Antibody side chains at the surface of a cupin protein

The surface covered by this antibody Fv consisted of a loop near the target's N-terminus, the valine-rich strand that follows it, and an adjoining patch formed by later parts of the chain. The target was a quercetin dioxygenase-like cupin family protein from Streptosporangiaceae. All structures and binding effects described here were predicted by computation, and none was measured.

Target sequence: MGDEGEPISFLGRRLPAAFELHVVVVAPGGVHAYDGAEWRDAIVLVEHGVIELVYSAGGGRVCETGDVMWLDGLPVRAMRNTRDEPVVLVAVSRRDADRA

Starting antibody: VH: EVQLVESGGGLVQPGGSLRLSCAASGFVMAVFSMNWVRQAPGKGLEWVGEIKSKALGYTTHYAESVKGRFTISRDDSKNSLYLQMNSLKTEDTAVYYCARLVKDTGIRSNENFREDPWGQGTTVTVSS VL: DIVMTQTPLSLSVTPGQPASISCKSSQSLVDEYGINLLNWVLQKPGQSPQRLIYEASNRDSGVPDRFSGSGSGTDFTLKISRVEAEDVGVYYCMQDLNLYTFGQGTKLEIK

A model of the two together, with the target as the first chain:
Amino acid sequence: MGDEGEPISFLGRRLPAAFELHVVVVAPGGVHAYDGAEWRDAIVLVEHGVIELVYSAGGGRVCETGDVMWLDGLPVRAMRNTRDEPVVLVAVSRRDADRA
Amino acid sequence: EVQLVESGGGLVQPGGSLRLSCAASGFVMAVFSMNWVRQAPGKGLEWVGEIKSKALGYTTHYAESVKGRFTISRDDSKNSLYLQMNSLKTEDTAVYYCARLVKDTGIRSNENFREDPWGQGTTVTVSS
Amino acid sequence: DIVMTQTPLSLSVTPGQPASISCKSSQSLVDEYGINLLNWVLQKPGQSPQRLIYEASNRDSGVPDRFSGSGSGTDFTLKISRVEAEDVGVYYCMQDLNLYTFGQGTKLEIK
């Protein structure tokens, strides 16, 4: 974590071989349908922009650059970008979980 | 479509200055380190320098041949990369490319993070 | 500074025949994770460069399997098992362990 407000970032860094990155870009005004398998067991970071998590029962939560999330078990149905610049989301997960 | 387009090349005398621009489209430049690479006529590729993302402190590094004379900058709000070239020498004559040079290709994405996009190049000629 | 030296600097190959390009670095290219940070880049005539191989031996997406990279430490090789007309161009090795350095390039031509 940055100690002065520098955003946390996984992009542009090498990671140990045990980890993998999943990157999703949501265009301005775009909507990314939520698939729980896409984000399971991952630390999710907003690398750039502002995204709204849209809940199944209605309402949502706004997440900003630098926010770190764990989405497992949350009733999210979509991720919406209502702003005029792109959103970059990065999920970090452990690769070895898929090698069984 | 991921695209990088360089501009600002031209003819300049030794000792002169020139500023190159690179417009990025189809990806969010703000999250990447960006690079300049050049190629003198009939010669090979030579890395010129890099500028890191904001998250990595906008740190710059330069090849020894250009250090102190060239300055890389970026404007992420315009998705643009710049190269300020001062005290130009005849050996700086080259086609100048901007490039992303992504190092980690283990990324899954709805964007193509595995390509190394390069621009088409802009020509700088330093001649008296 | 890491110096990259390619041999040969020029190749003429009959279509269908193999080609081999050597790249030597002045320092080991192995990082803290044991990975060789050596890339192979092709510049076809009139085109911008494109990466073929990363981490010494991994092909980029869309690169034909007739291209293979091998080697470790300071000695690396790019092989083309059967050269095709579309393979003409200049091949560069590039290290990305400490900043970036290209080899001099190897021009591949068809006889």

Residues are numbered sequentially along each chain, without an antibody numbering scheme. Each design made one replacement in the template, meaning the best design up to that point, and was compared with it. The starting antibody served as the first template.

The first design changed light-chain Asp31 to Tyr in CDR-L1, where the aspartate had formed a salt bridge with target Arg14. Computed binding stayed about level, and Asp31 was kept. The tyrosine lay against Arg14 and hydrogen-bonded to its backbone, while light-chain Leu37 and Asp96 also reached that arginine. These contacts may have offset the lost charge pair.

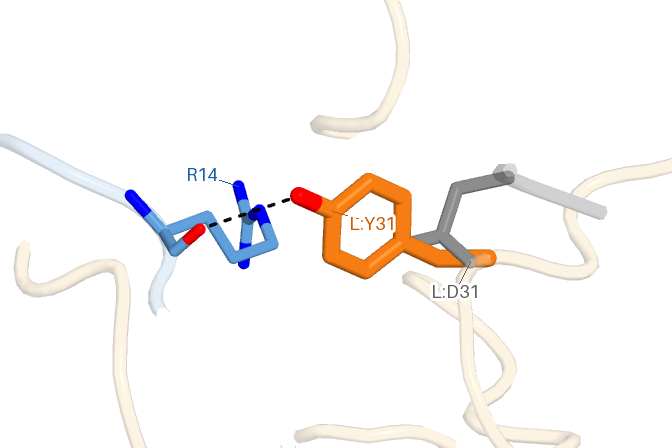
Light-chain Asp31 to Tyr beside target Arg14, with the old side chain gray, the new one orange and the target's residues blue. In every panel, a dashed line is a polar contact in that particular model; only those that persist from model to model count as bonds in the text.

In CDR-H3, heavy-chain Ile107 to Val shortened a side chain that had rested on target Leu21 and Val23. The design ranked alongside the template, which remained in place. Valine reached the same hydrophobic strand residues, so the extra carbon of isoleucine probably contributed little.

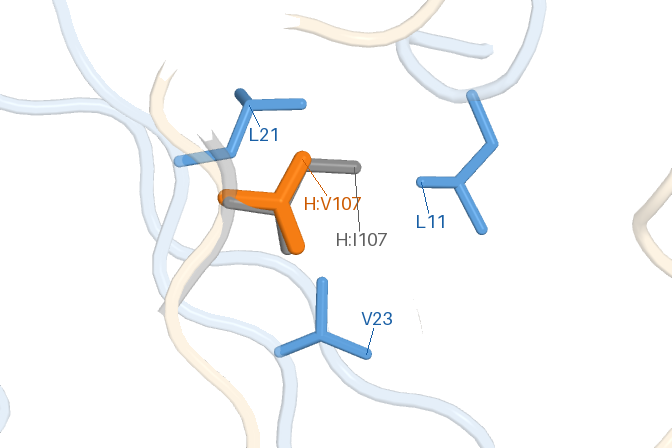
Heavy-chain Ile107 to Val, with target Leu11, Leu21 and Val23.

Heavy-chain Ala55 to Ser added a hydroxyl in CDR-H2, where alanine had only grazed target Glu6, Pro7 and Ser9. The ranking hardly moved, and alanine stayed. Serine hydrogen-bonded to target Glu47, but such a bond replaces bonds to water and may have brought little net gain.

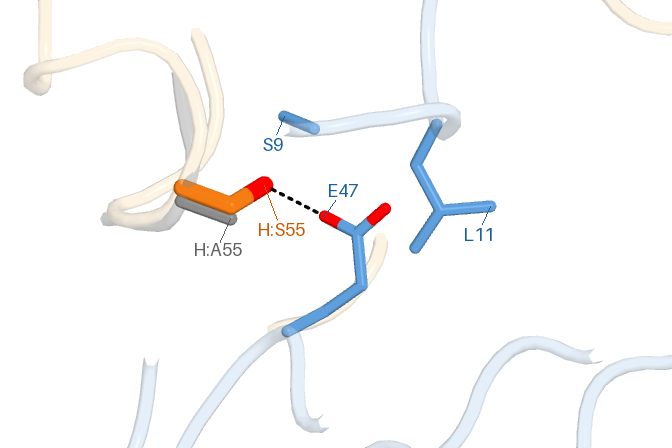
Heavy-chain Ala55 to Ser near target Ser9, Leu11 and Glu47, with the old binder laid onto the new pose.

The next replacement was heavy-chain Arg108 to Asn in CDR-H3. Arginine had made a salt bridge with target Glu20, lain against His22, and hydrogen-bonded through its backbone to Leu21, His22 and Val23. The design performed comparably in silico and was not adopted. Asparagine hydrogen-bonded to Glu20, and heavy-chain Gly106 took over backbone pairing with target Leu21, while heavy-chain Asn110 lost its hold on the strand. The loop apparently could rearrange at little cost.

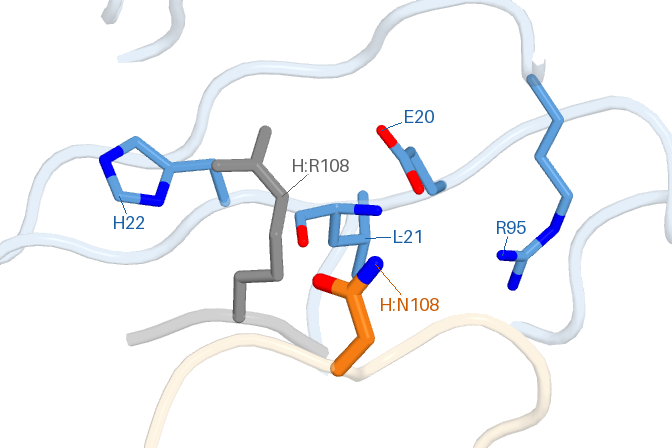
Heavy-chain Arg108 to Asn, with target Glu20, Leu21, His22 and Arg95.

Heavy-chain Arg108 to Tyr put an aromatic ring in place of the same partner of target Glu20. Computed binding was essentially unchanged, so arginine remained. Tyrosine settled on target Leu11, Leu21 and Val23, while heavy-chain Ile107 and Ser109 gave up their packing there. The ring seemed to substitute for its neighbors more than add to them.

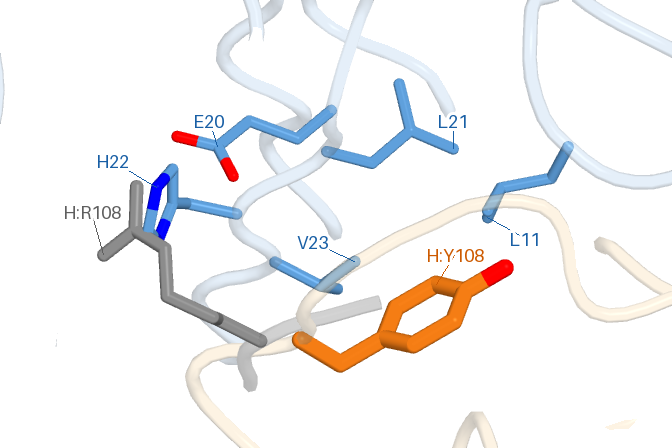
Heavy-chain Arg108 to Tyr, with target Leu11 and the strand from Glu20 to Val23.

Further along CDR-H3 came heavy-chain Asn110 to Glu. Asparagine had paired its backbone with target Val23, touched Val24 and hydrogen-bonded to the backbone of Val25. This design ranked higher and became the template. Glutamate leaned on Val23 without those hydrogen bonds, and heavy-chain Arg108 also lost some strand contacts, while heavy-chain Phe113 reached target Val88 and light-chain Leu37 met target Arg14. The loop may have seated differently, but the contacts did not clearly explain the gain.

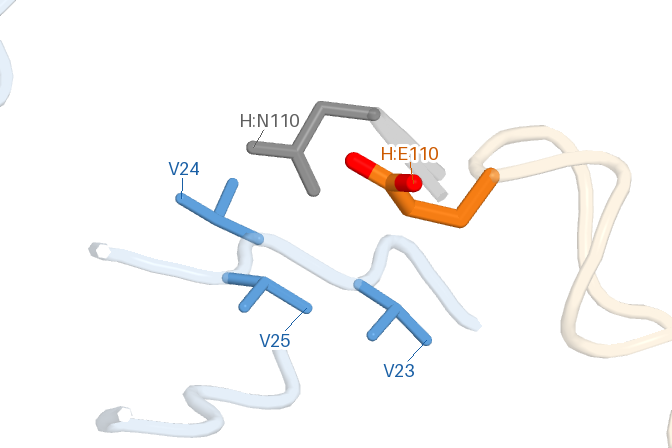
Heavy-chain Asn110 to Glu, with target Val23, Val24 and Val25.

With heavy-chain Glu110 in place, heavy-chain Leu56 to Tyr altered a CDR-H2 residue that had touched target Gly12. Computed binding went up, and the tyrosine was carried forward. It lay against target Ser9 and hydrogen-bonded to Arg13 and the backbone of Leu11. A broad ring bearing a polar group probably suited this loop, whose exposed polar atoms a leucine side chain could not satisfy.

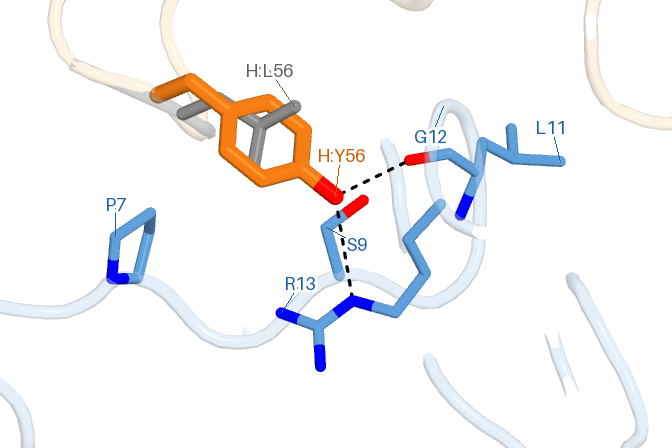
Heavy-chain Leu56 to Tyr, with target Ser9, Leu11, Gly12 and Arg13.

Heavy-chain Arg108 to Phe followed. In this template, arginine touched target His22, formed its salt bridge with Glu20 and paired with the backbone of Leu21. The design underperformed in silico and was dropped. Phenylalanine turned toward target Leu11, Leu21 and Val23; heavy-chain Gly106 lost its backbone bond to Leu21, and heavy-chain Ile107 left Val23. Disturbed strand pairing may have been the cost, although tyrosine had taken a similar position harmlessly in the earlier template.

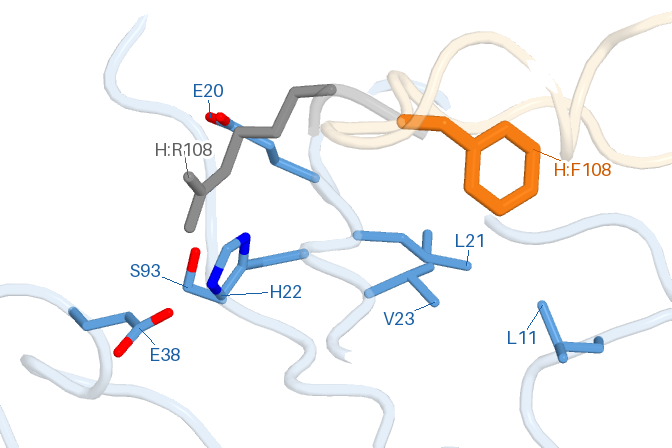
Heavy-chain Arg108 to Phe, with target Leu11, Glu20, Leu21, His22 and Val23.

Heavy-chain Arg108 to Leu exchanged the charged partner of target Glu20 for an aliphatic side chain. It ranked about even, leaving the template as it was. Leucine rested against Glu20 and preserved the backbone bond to target Leu21. Together with the asparagine design, this suggested that the salt bridge was dispensable.

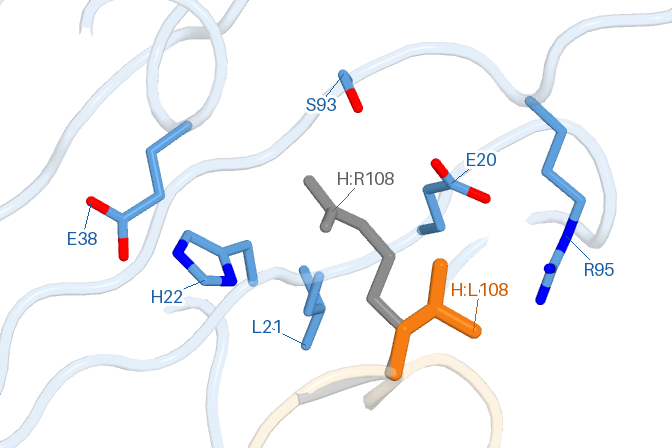
Heavy-chain Arg108 to Leu, with target Glu20, Leu21 and His22.

Heavy-chain Glu110 to Ile replaced a side chain that now lay across target Val23 and Val25. Computed binding went down sharply, and glutamate was retained. Isoleucine contacted target His22 instead of the valines. Hydrophobic neighbors evidently did not guarantee a place for a hydrophobic residue; branching close to the backbone, or loss of the charge, may have shifted the loop.

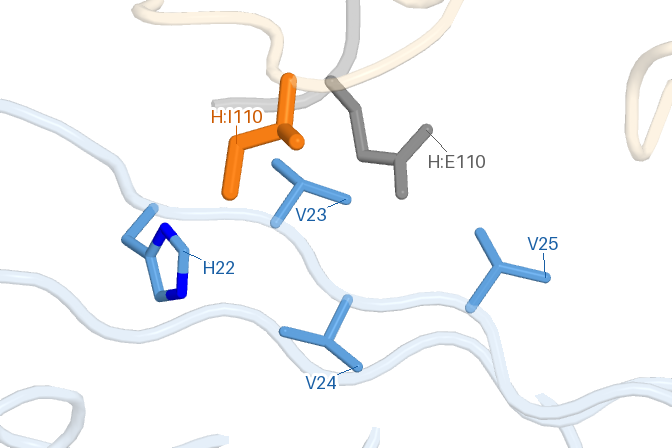
Heavy-chain Glu110 to Ile, with the target strand from His22 to Val25.

In CDR-H1, heavy-chain Val31 to Tyr enlarged a residue nestled among target Leu11, Glu47, His48 and Val88. The design ranked far lower and was set aside. Its placement on the target was too uncertain for new contacts to be assigned. The ring was plausibly too large for the space that valine had filled.

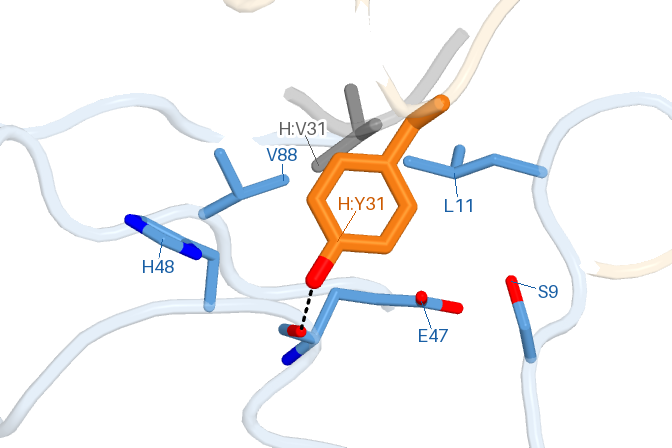
Heavy-chain Val31 to Tyr, with target Leu11, Glu47, His48 and Val88.

Heavy-chain Tyr56 to Trp changed the ring that had engaged target Ser9, Leu11 and Arg13. The design roughly matched the template in silico, and tyrosine stayed. Tryptophan covered Ser9 and Arg13 and still hydrogen-bonded to the Leu11 backbone. Either aromatic hydrogen-bond donor appeared to serve here.

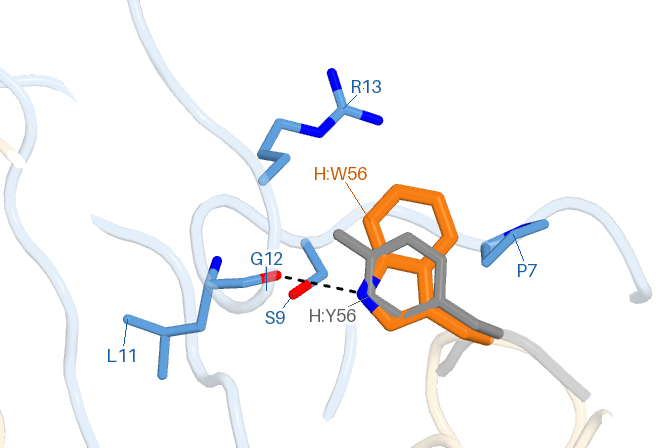
Heavy-chain Tyr56 to Trp, with target Ser9, Leu11 and Arg13.

Light-chain Ile35 to Tyr involved a CDR-L1 position that had made no consistent contact with the target. This design outperformed the template in silico and took its place. Tyrosine lay along target Arg14 and hydrogen-bonded to the backbones of Leu15 and Ala17, and heavy-chain Thr105 also met Arg14. The longer side chain probably spanned a gap, extending the interface without giving up existing contacts.

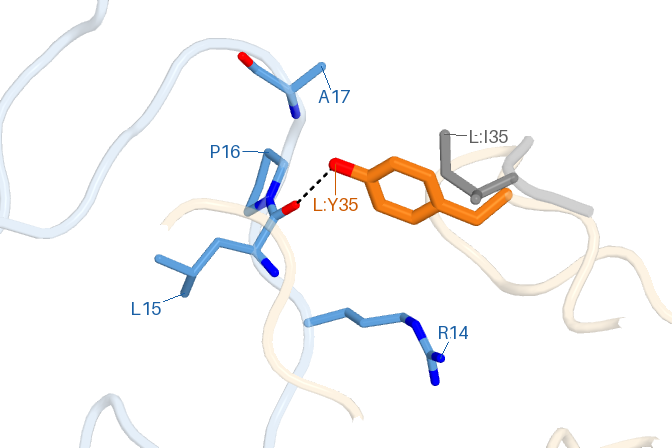
Light-chain Ile35 to Tyr, with target Arg14, Leu15, Pro16 and Ala17.

Heavy-chain Asp104 to Asn neutralized a CDR-H3 residue that had touched target Leu11 and hydrogen-bonded to the backbones of Gly12 and Arg13. Computed binding held steady, and aspartate was kept. Asparagine bonded to the backbones of target Phe10 and Arg13, suggesting that a small polar group sufficed with or without charge.

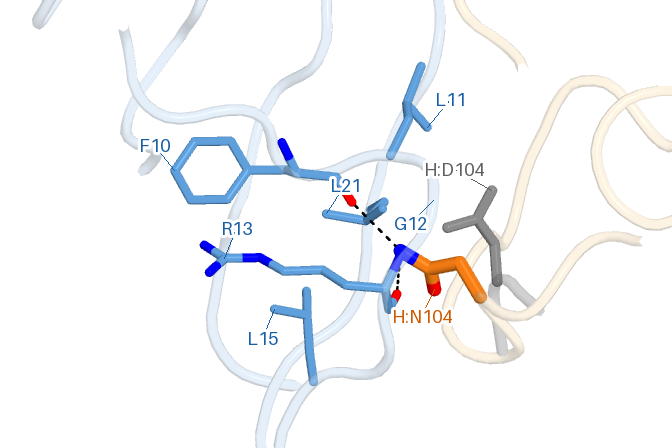
Heavy-chain Asp104 to Asn, with target Phe10, Leu11, Gly12 and Arg13.

Heavy-chain Tyr56 to Ile put a branched aliphatic side chain in place of the ring that by then rested on target Pro7 and Ser9 and hydrogen-bonded to Arg13 and the backbone of Leu11. The design underperformed by a wide margin in silico and was discarded. Isoleucine found no stable contact, and heavy-chain Arg108 and Ser109 lost hydrogen bonds to the target strand. Like leucine, isoleucine apparently lacked the reach and polar group that suited the target's loop.

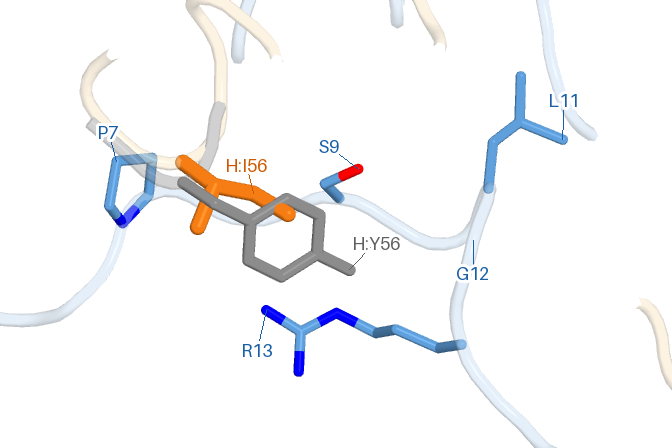
Heavy-chain Tyr56 to Ile, with target Pro7, Ser9, Leu11 and Arg13.

Heavy-chain Gly106 to Ile added a side chain where the CDR-H3 backbone had paired with target Leu21. There was little difference in rank, so glycine remained. Isoleucine preserved the pairing and reached target Glu20 and Arg95, while heavy-chain Thr105 lost touch with target Arg14. Nonpolar contact with charged residues probably offered little in exchange.

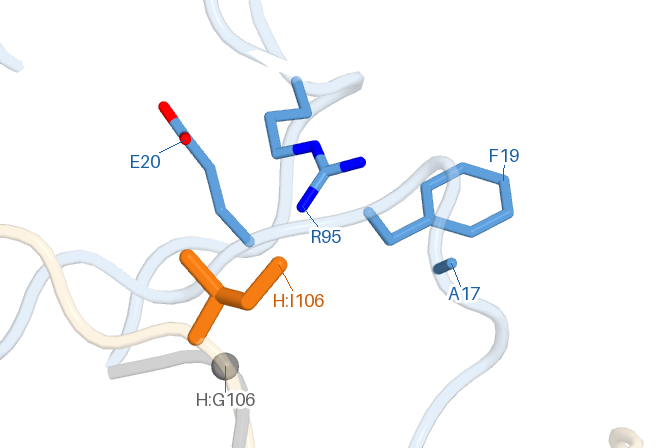
Heavy-chain Gly106 to Ile, with target Ala17, Phe19, Glu20 and Arg95.

Heavy-chain Val31 to Lys placed a long, charged side chain where valine had sat among target Leu11, Glu47, His48 and Val88. Computed binding went down steeply, and valine stayed. No reliable bound arrangement emerged, so the cause remained uncertain. Despite the nearby negative charge of Glu47, lysine, like tyrosine, may have been too large for the site.

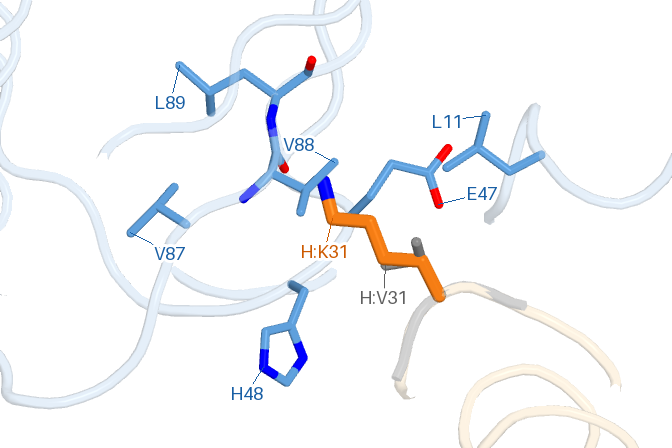
Heavy-chain Val31 to Lys near target Leu11, Glu47, His48 and Val88, with the variant laid onto the earlier design's pose.

The best design overall combined heavy-chain Asn110 to Glu, heavy-chain Leu56 to Tyr and light-chain Ile35 to Tyr. It ranked far higher than the starting antibody, and its interface was predicted with confidence.

Final antibody: VH: EVQLVESGGGLVQPGGSLRLSCAASGFVMAVFSMNWVRQAPGKGLEWVGEIKSKAYGYTTHYAESVKGRFTISRDDSKNSLYLQMNSLKTEDTAVYYCARLVKDTGIRSEENFREDPWGQGTTVTVSS VL: DIVMTQTPLSLSVTPGQPASISCKSSQSLVDEYGYNLLNWVLQKPGQSPQRLIYEASNRDSGVPDRFSGSGSGTDFTLKISRVEAEDVGVYYCMQDLNLYTFGQGTKLEIK

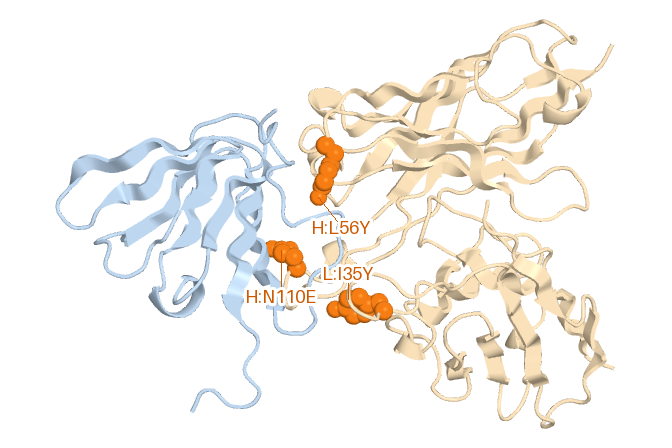
The whole final complex, with the target pale blue, the binder pale orange and the side chains that differ from the start as orange spheres.

Against the target's N-terminal loop, the predictions favored aromatic side chains able to hydrogen-bond to the backbone: Tyr or Trp at heavy-chain 56 and Tyr at light-chain 35. Target Arg14 was surrounded by light-chain Tyr33, Tyr35 and Leu37, with salt bridges to light-chain Glu55 and Asp96. On the patch around target Leu11 and Val88, the predictions favored compact Val at heavy-chain 31, accompanied by heavy-chain Val28 and Phe113. Along the strand, they favored Glu at heavy-chain 110 and a CDR-H3 backbone paired with target Leu21, while heavy-chain 104, 106, 107 and 108 allowed some variation. The choices they disfavored, all on the heavy chain, were bulky or long charged side chains at 31, aliphatic ones at 56, Ile at 110 and Phe at 108.